Nanobody design against a bacterial GDP-mannose pyrophosphatase

The target, GDP-mannose pyrophosphatase: MIRHPGAAAVVPMLDDPASPDPRVLLIHQFRHAANGFLWEVPAGTLGPEEAPDDCARRELAEEAGMEASRLTRLTTIYTTPGFTDERIHLYLAAGLTPVALAPEADEFITVHEKRWSEVGRMIRTGKIRDGKSLCALMHVNCFVRHA

The starting nanobody binder, numbered sequentially: QVQLVESGGGLVQAGDSLRLSCAASGRTFSDHSMGWFRQALGKEREFVAVISWSSEITYYTDSVKGRFTISRDNAKNTVYLQMNSLKPEDTAVYYCARLPPDVIYIRGGSRAVDYWGQGTQVTVSS

In silico complex, binder last:
Amino acid sequence: MIRHPGAAAVVPMLDDPASPDPRVLLIHQFRHAANGFLWEVPAGTLGPEEAPDDCARRELAEEAGMEASRLTRLTTIYTTPGFTDERIHLYLAAGLTPVALAPEADEFITVHEKRWSEVGRMIRTGKIRDGKSLCALMHVNCFVRHA
Amino acid sequence: QVQLVESGGGLVQAGDSLRLSCAASGRTFSDHSMGWFRQALGKEREFVAVISWSSEITYYTDSVKGRFTISRDNAKNTVYLQMNSLKPEDTAVYYCARLPPDVIYIRGGSRAVDYWGQGTQVTVSS
Repeated sequence: MIRHPGAAAVVPMLDDPASPDPRVLLIHQFRHAANGFLWEVPAGTLGPEEAPDDCARRELAEEAGMEASRLTRLTTIYTTPGFTDERIHLYLAAGLTPVALAPEADEFITVHEKRWSEVGRMIRTGKIRDGKSLCALMHVNCFVRHA
Repeated sequence: QVQLVESGGGLVQAGDSLRLSCAASGRTFSDHSMGWFRQALGKEREFVAVISWSSEITYYTDSVKGRFTISRDNAKNTVYLQMNSLKPEDTAVYYCARLPPDVIYIRGGSRAVDYWGQGTQVTVSS
């Protein structure tokens, strides 16, 4: 079994999730494993002794340049339990405020503002193929927007 | 084709203020986030500020936060950078940038910028 420290991922909502067509932030970044760019929610590996909610806030700031006044836990998923014990803790972030980002980074990331309706089309047509992002986005759609 | 034309640069003293303007051509200005980058002599072009297409979201690099303010006027197809409390470290060529549709921020470089302006020199003497 491959051991993994775990990760957190966060759906950054600019509007009330229950509104008719809320805006969400997605990142577009190159992934060597996919040999191409993927659409993802902000996410990253837990640091030593880092709580999942602290990781979610840190990754939101680092990858999407946002601080959240509200952070709600959605669920926790196993990624591939046949090979690894990796778990990803999924969150919803609201009350977003821009923060300054470190300008120097090893990875190239663009941050995009998407209407929820466009995200739905991206999922249907296979543009979003990242597992944790699909889980988080669909969880919001099914249980937060339509609760 | 989009053209971006910067103005307002110049030579000033430390502590002074300047306001840069960037006039954009084209019909789709309001659909794009706009930004400012700068390049000091011998350095790579670095991010300074961006304002989203909706004008609701602004980002700033750490070294200018609290001193610089980005704004836009969609009726005039113009983006502005108000630079207060200027320091010699702010000396650079300042470039206006248009981002691709729906992009509100670029991390890790300038490679995703759609169109660049010609640049305007800002020199801050001590």

All structures and binding effects here come from computation, not measurement.

1. Is changing the binder's tyrosine 105 to phenylalanine and glycine 108 to glutamate expected to enhance or reduce affinity? Expected to reduce it greatly. The candidate has no reliable pose. In the parent, here the starting design, CDR3 residue Tyr105 rests against target Leu101 and Val111, while Gly108 grazes a target loop containing Glu107. Glutamate might crowd that loop or be repelled.

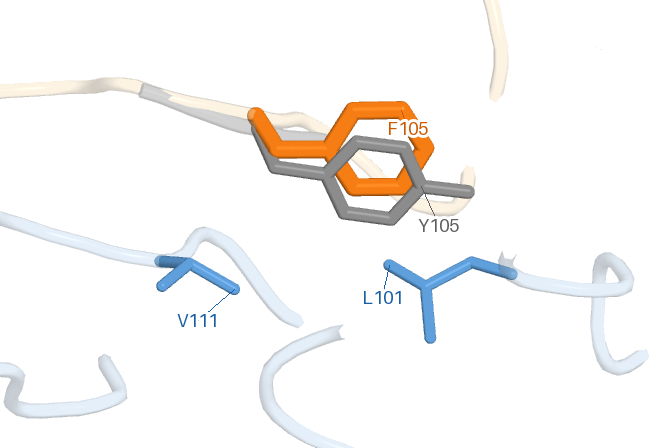
Tyrosine 105 to phenylalanine near target Leu101 and Val111, with the old side chain gray, the new orange and target residues blue. In every panel, a dashed line is a polar contact in that particular model; the text counts only contacts that most of the models share.

2. Would threonine 58 to phenylalanine with glycine 109 to lysine weaken or strengthen the predicted grip? Weaken it sharply, leaving the pose uncertain. The original residues only brush target Pro98 and Phe108, respectively, so contacts explain little. CDR3 may need glycine's flexibility.

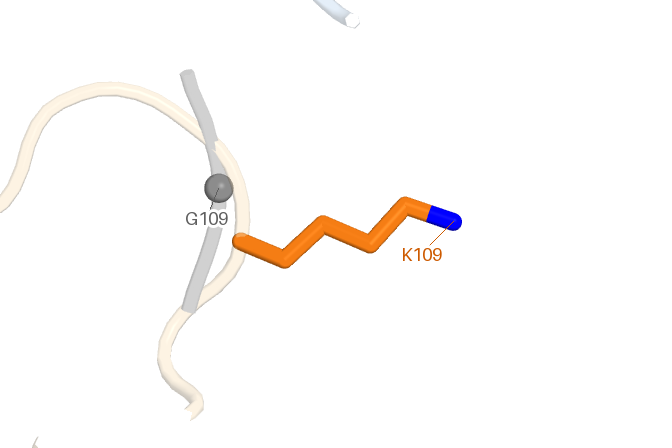
Glycine 109 to lysine, with no target residue near enough to draw.

3. Does aspartate 102 to asparagine with glycine 108 to tyrosine help or hurt predicted binding? It hurts badly, and no dependable pose emerges. The parent's Asp102, in CDR3, forms a salt bridge with target Lys114 and a hydrogen bond with His112. Neutral asparagine cannot make that bridge, although replacing Gly108 could also be responsible.

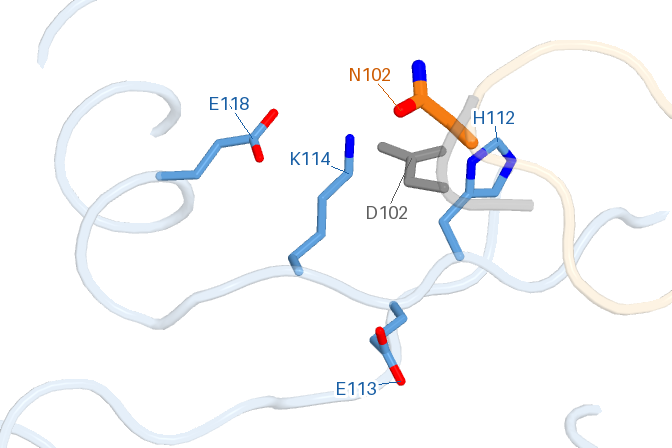
Aspartate 102 to asparagine near target His112, Glu113, Lys114 and Glu118.

4. How do serine 54 to tyrosine, tyrosine 105 to phenylalanine, arginine 107 to valine and glycine 108 to arginine rate together? Very harmful in the prediction, with the pose unresolved. Valine cannot reproduce Arg107's hydrogen bond to the backbone of target Glu62. Gly108 is also replaced again, and tyrosine adds bulk near target Arg23, so blame cannot be assigned.

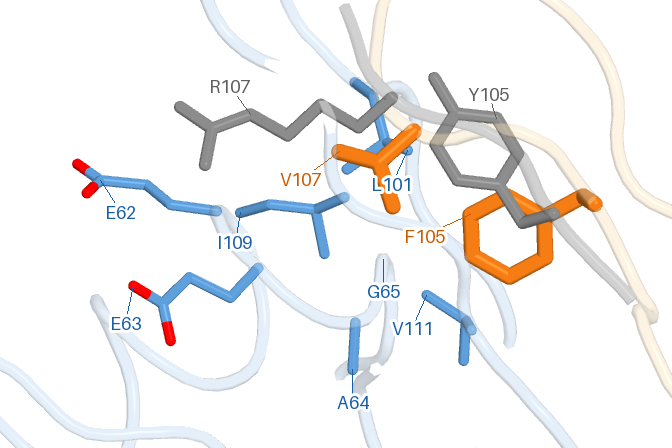
Tyrosine 105 to phenylalanine and arginine 107 to valine near target Glu62, Leu101, Ile109 and Val111.

5. Can we expect aspartate 102 to histidine with arginine 107 to glycine to improve or worsen binding? To worsen it, though the pose is uncertain. The candidate gives up the side chains that reach target Lys114 and Glu62, plausibly weakening both ends of this CDR3 segment.

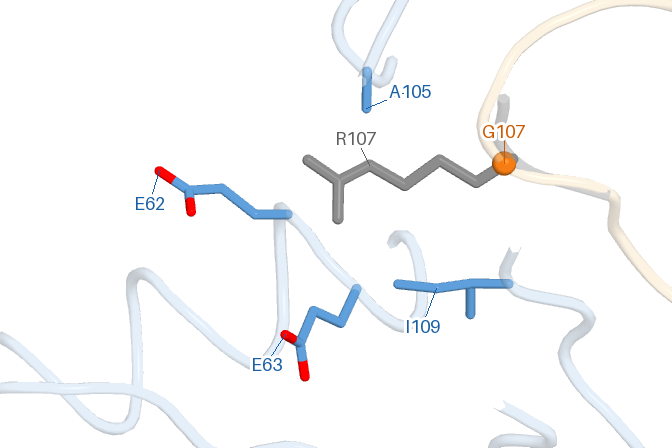
Arginine 107 to glycine near target Glu62, Glu63, Ala105 and Ile109.

6. Are glutamate 56 to aspartate and tyrosine 105 to phenylalanine expected to enhance or reduce affinity? Expected to enhance it, and this candidate becomes the parent. In CDR2, the shorter Asp56 keeps the salt bridge to target Arg23, despite nearing the like-charged Glu113. Phe105 preserves the packing on target Leu101 and Val111 and the backbone hydrogen bond to Val111. These contacts do not explain the gain, but the hydroxyl looks dispensable, which casts suspicion on the Gly108 substitution in candidate 1.

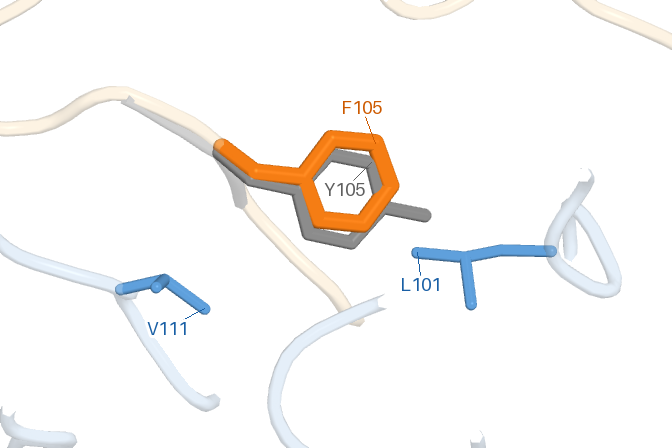
Tyrosine 105 to phenylalanine beside target Leu101 and Val111.

7. Do serine 54 to alanine, aspartate 56 to asparagine, isoleucine 57 to valine and phenylalanine 105 to methionine weaken or strengthen the modelled grip? They weaken it greatly. Ala54 loses serine's hydrogen bond to target Glu113, Asn56 trades the Arg23 salt bridge for a hydrogen bond, and Val57 scarcely reaches target Leu14 and Met66. Met105 retains phenylalanine's contacts, so the CDR2 losses seem the likelier cause.

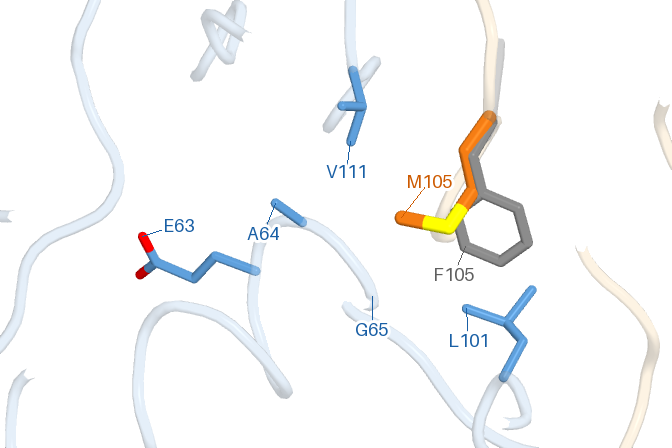
Phenylalanine 105 to methionine near target Ala64, Leu101 and Val111.

8. Does isoleucine 57 to leucine with arginine 107 to methionine help or hurt in the model? It hurts considerably. Leu57 still lies against target Leu14 and Met66. Met107 keeps the backbone pairing with target Ile109 and touches Glu63, but loses the hydrogen bond to Glu62. This acidic region probably prefers a positively charged hydrogen-bond donor.

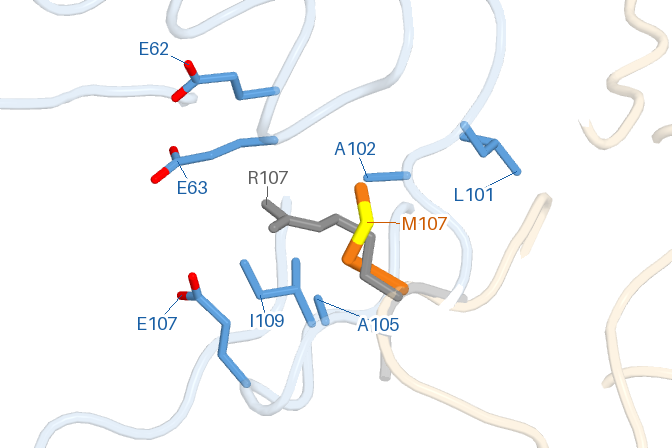
Arginine 107 to methionine near target Glu62, Glu63 and Ile109.

9. How would you rate aspartate 56 to tyrosine, proline 101 to alanine, aspartate 102 to glutamine and alanine 112 to methionine? Strongly harmful to predicted binding, with no trustworthy pose. The charges that pair with target Arg23 and Lys114 both disappear. Losing proline's rigidity or adding bulk beside target Phe108 may contribute.

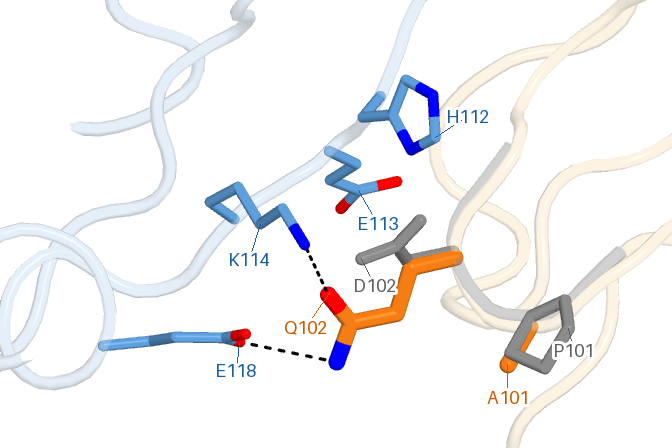
Aspartate 102 to glutamine and proline 101 to alanine near target His112, Glu113 and Lys114.

10. Does threonine 58 to proline with phenylalanine 105 to isoleucine improve or worsen computed binding? It worsens it greatly, and the binder cannot be placed with confidence. Thr58 hardly meets the target, but proline could distort the strand carrying binder Ile57 and Tyr59. Isoleucine also changes the shape presented to target Leu101 and Val111.

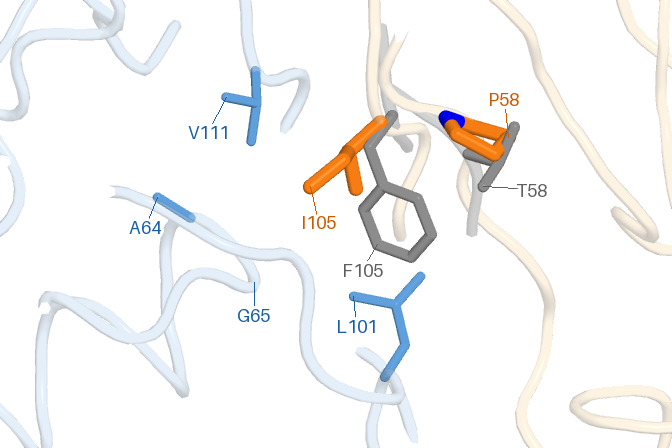
Phenylalanine 105 to isoleucine and threonine 58 to proline, with target Ala64, Gly65, Leu101 and Val111.

11. Are valine 103 to threonine and isoleucine 106 to valine expected to enhance or reduce affinity? Expected to reduce it. Val106 keeps its predecessor's contacts with target Phe108 and Thr110. The more polar Thr103 still meets Thr110, but both it and binder Asp102 stop packing against target His112. That suggests a nonpolar side chain suits position 103.

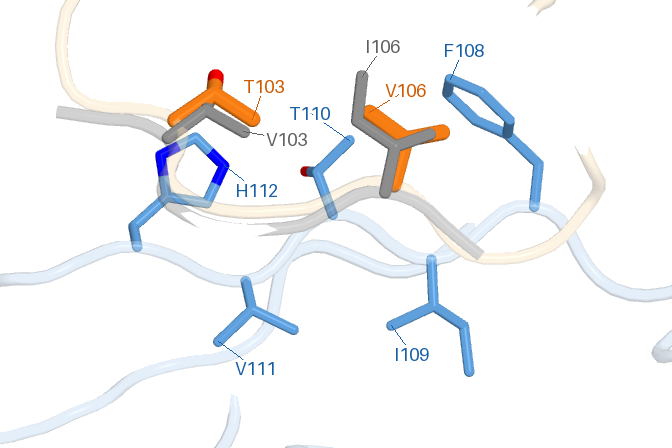
Isoleucine 106 to valine and valine 103 to threonine along target Phe108 to His112.

12. Would serine 54 to leucine with isoleucine 104 to asparagine weaken or strengthen the predicted grip? Weaken it severely. Asn104 gains hydrogen bonds to target Glu113 but gives up nonpolar packing on Val111. Leu54 presses against target Arg23 and Glu113 in place of serine's hydrogen bond, and binder Asp56 loses its salt bridge. The new polar contacts apparently cannot repay these losses.

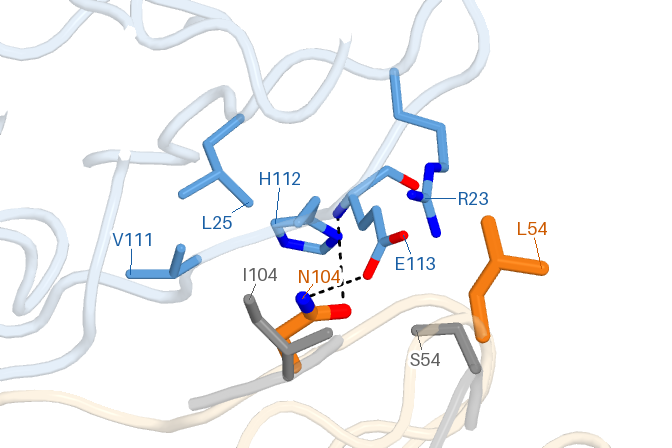
Isoleucine 104 to asparagine and serine 54 to leucine near target Arg23, Leu25, Val111 and Glu113.

13. Does isoleucine 57 to threonine with phenylalanine 105 to isoleucine help or hurt predicted binding? It hurts. Ile105 maintains the contacts with target Leu101 and Val111, whereas Thr57, like valine before it, largely loses touch with Leu14 and Met66. That patch seems to need a larger nonpolar side chain. Since Ile105 permits a pose here, proline becomes the main suspect in candidate 10.

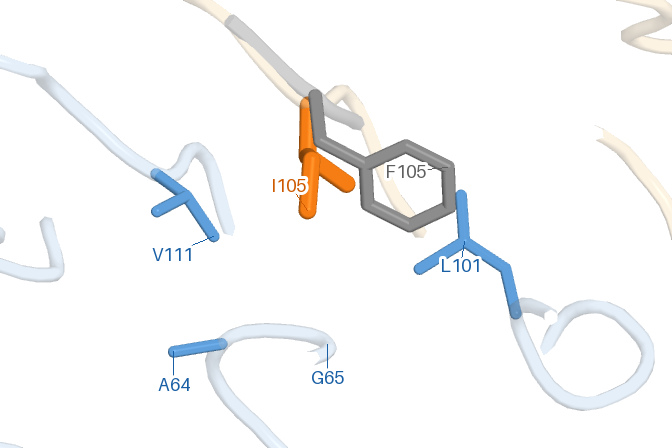
Phenylalanine 105 to isoleucine near target Leu101 and Val111.

14. How does tyrosine 59 to aspartate with aspartate 102 to leucine rate? Very harmful in the model, which settles on no pose. The parent's Tyr59 hydrogen-bonds to the backbone of target Ala64 and covers Gly65 and Pro98, a reach aspartate probably lacks. Leucine, meanwhile, cannot form a salt bridge with target Lys114.

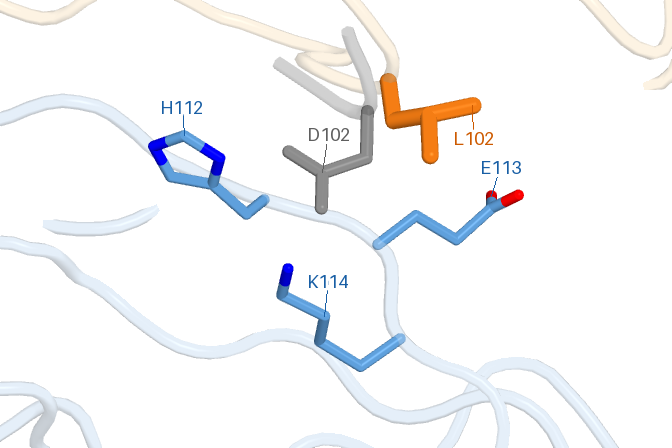
Aspartate 102 to leucine near target His112, Glu113 and Lys114.

15. Can we expect isoleucine 104 to glutamate with arginine 107 to leucine to improve or worsen binding? To worsen it greatly, with the pose in doubt. Glutamate would put a charge against nonpolar target Val111 and near acidic Glu113, while leucine's side chain cannot donate a hydrogen bond to target Glu62.

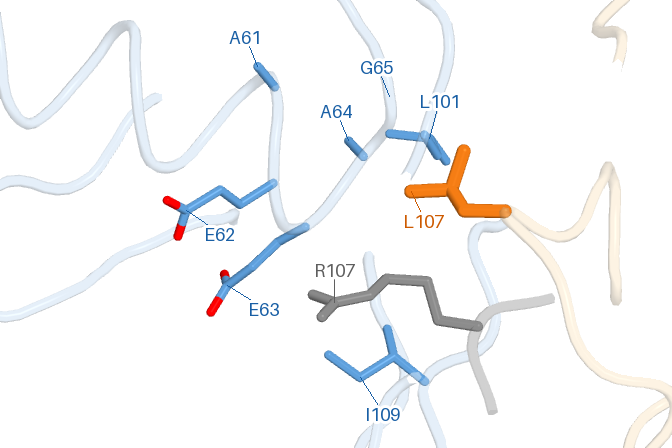
Arginine 107 to leucine, laid onto the parent's pose near target Glu62, Glu63 and Ile109.

16. Are serine 52 to asparagine and serine 110 to leucine expected to enhance or reduce affinity? Expected to enhance it, and both are carried forward. Ser52 only grazes target Glu113, but the longer Asn52 hydrogen-bonds to it, as binder Trp53 now does, while Ser54 lets go. Binder Arg107 also gains a salt bridge with target Glu104. Position 110 makes no lasting contact before or after, so Asn52 is the likelier contributor, though it is not tested alone.

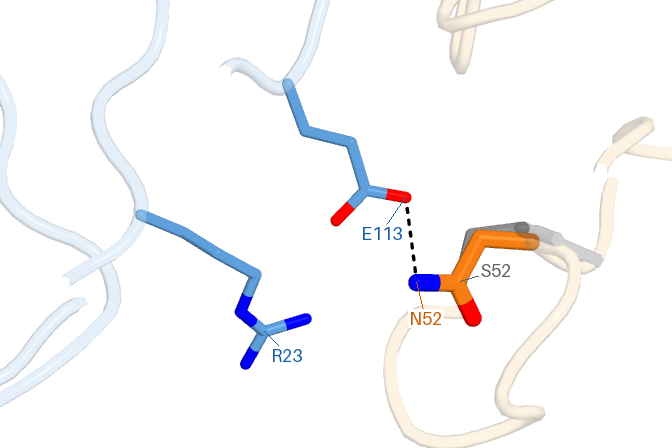
Serine 52 to asparagine near target Arg23 and Glu113.

17. Do histidine 32 to tyrosine, threonine 58 to lysine, phenylalanine 105 to arginine and arginine 111 to aspartate weaken or strengthen the predicted grip? They strengthen it, and all are kept. Arg105 preserves the contacts with target Leu101 and Val111 and adds hydrogen bonds to the backbone of Glu62 and Glu63. Its long stem can pack while its charged tip reaches carbonyl oxygens. Binder framework residues Phe47 and Tyr60 also engage target Leu101. The other substituted positions make little or no contact, so Arg105 is a plausible but unproven source of the gain.

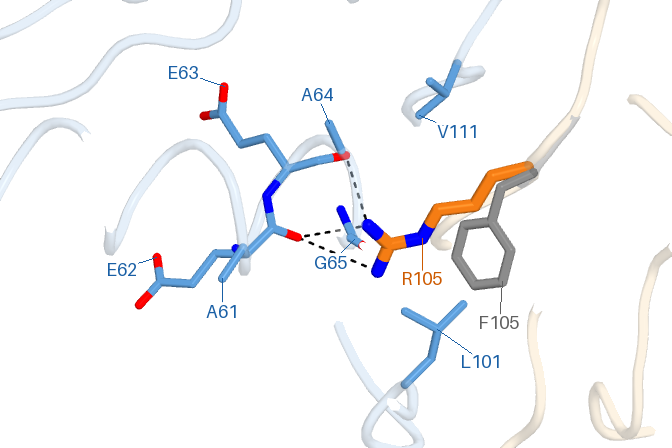
Phenylalanine 105 to arginine near target Glu62, Glu63, Leu101 and Val111.

Candidate 17 is the best overall, combining the substitutions of candidates 6, 16 and 17. It has a confidently modelled interface and is predicted to bind far better than the starting design.

Its sequence: QVQLVESGGGLVQAGDSLRLSCAASGRTFSDYSMGWFRQALGKEREFVAVINWSSDIKYYTDSVKGRFTISRDNAKNTVYLQMNSLKPEDTAVYYCARLPPDVIRIRGGLDAVDYWGQGTQVTVSS

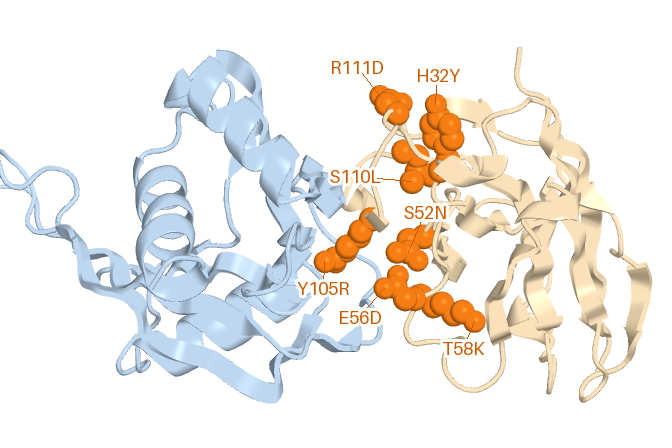
The final complex, with the target pale blue, the binder pale orange and side chains differing from the start as orange spheres.

Because every candidate carries several substitutions, preferences at single positions remain inferences. The predictions favor a CDR3 whose backbone pairs with the target strand from Ile109 to Glu113. Along it, they favor aspartate at binder position 102 for target Lys114, nonpolar side chains at 103 and 104, and arginines at 105 and 107 reaching toward target Glu62 and its acidic neighbours.

In CDR2, they favor hydrogen-bond donors at 52 and 53 for target Glu113, an acid at 56 for Arg23, isoleucine at 57 for Leu14 and Met66, and tyrosine at 59 for the surface around Ala64 and Pro98. The binder's framework adds contact around target Leu101.

The predictions argue against removing the charges at binder positions 56, 102 and 107, shrinking 57, or making 103 or 104 polar. More tentatively, they discourage bulk at 54, proline at 58, and replacing Gly108 or Gly109.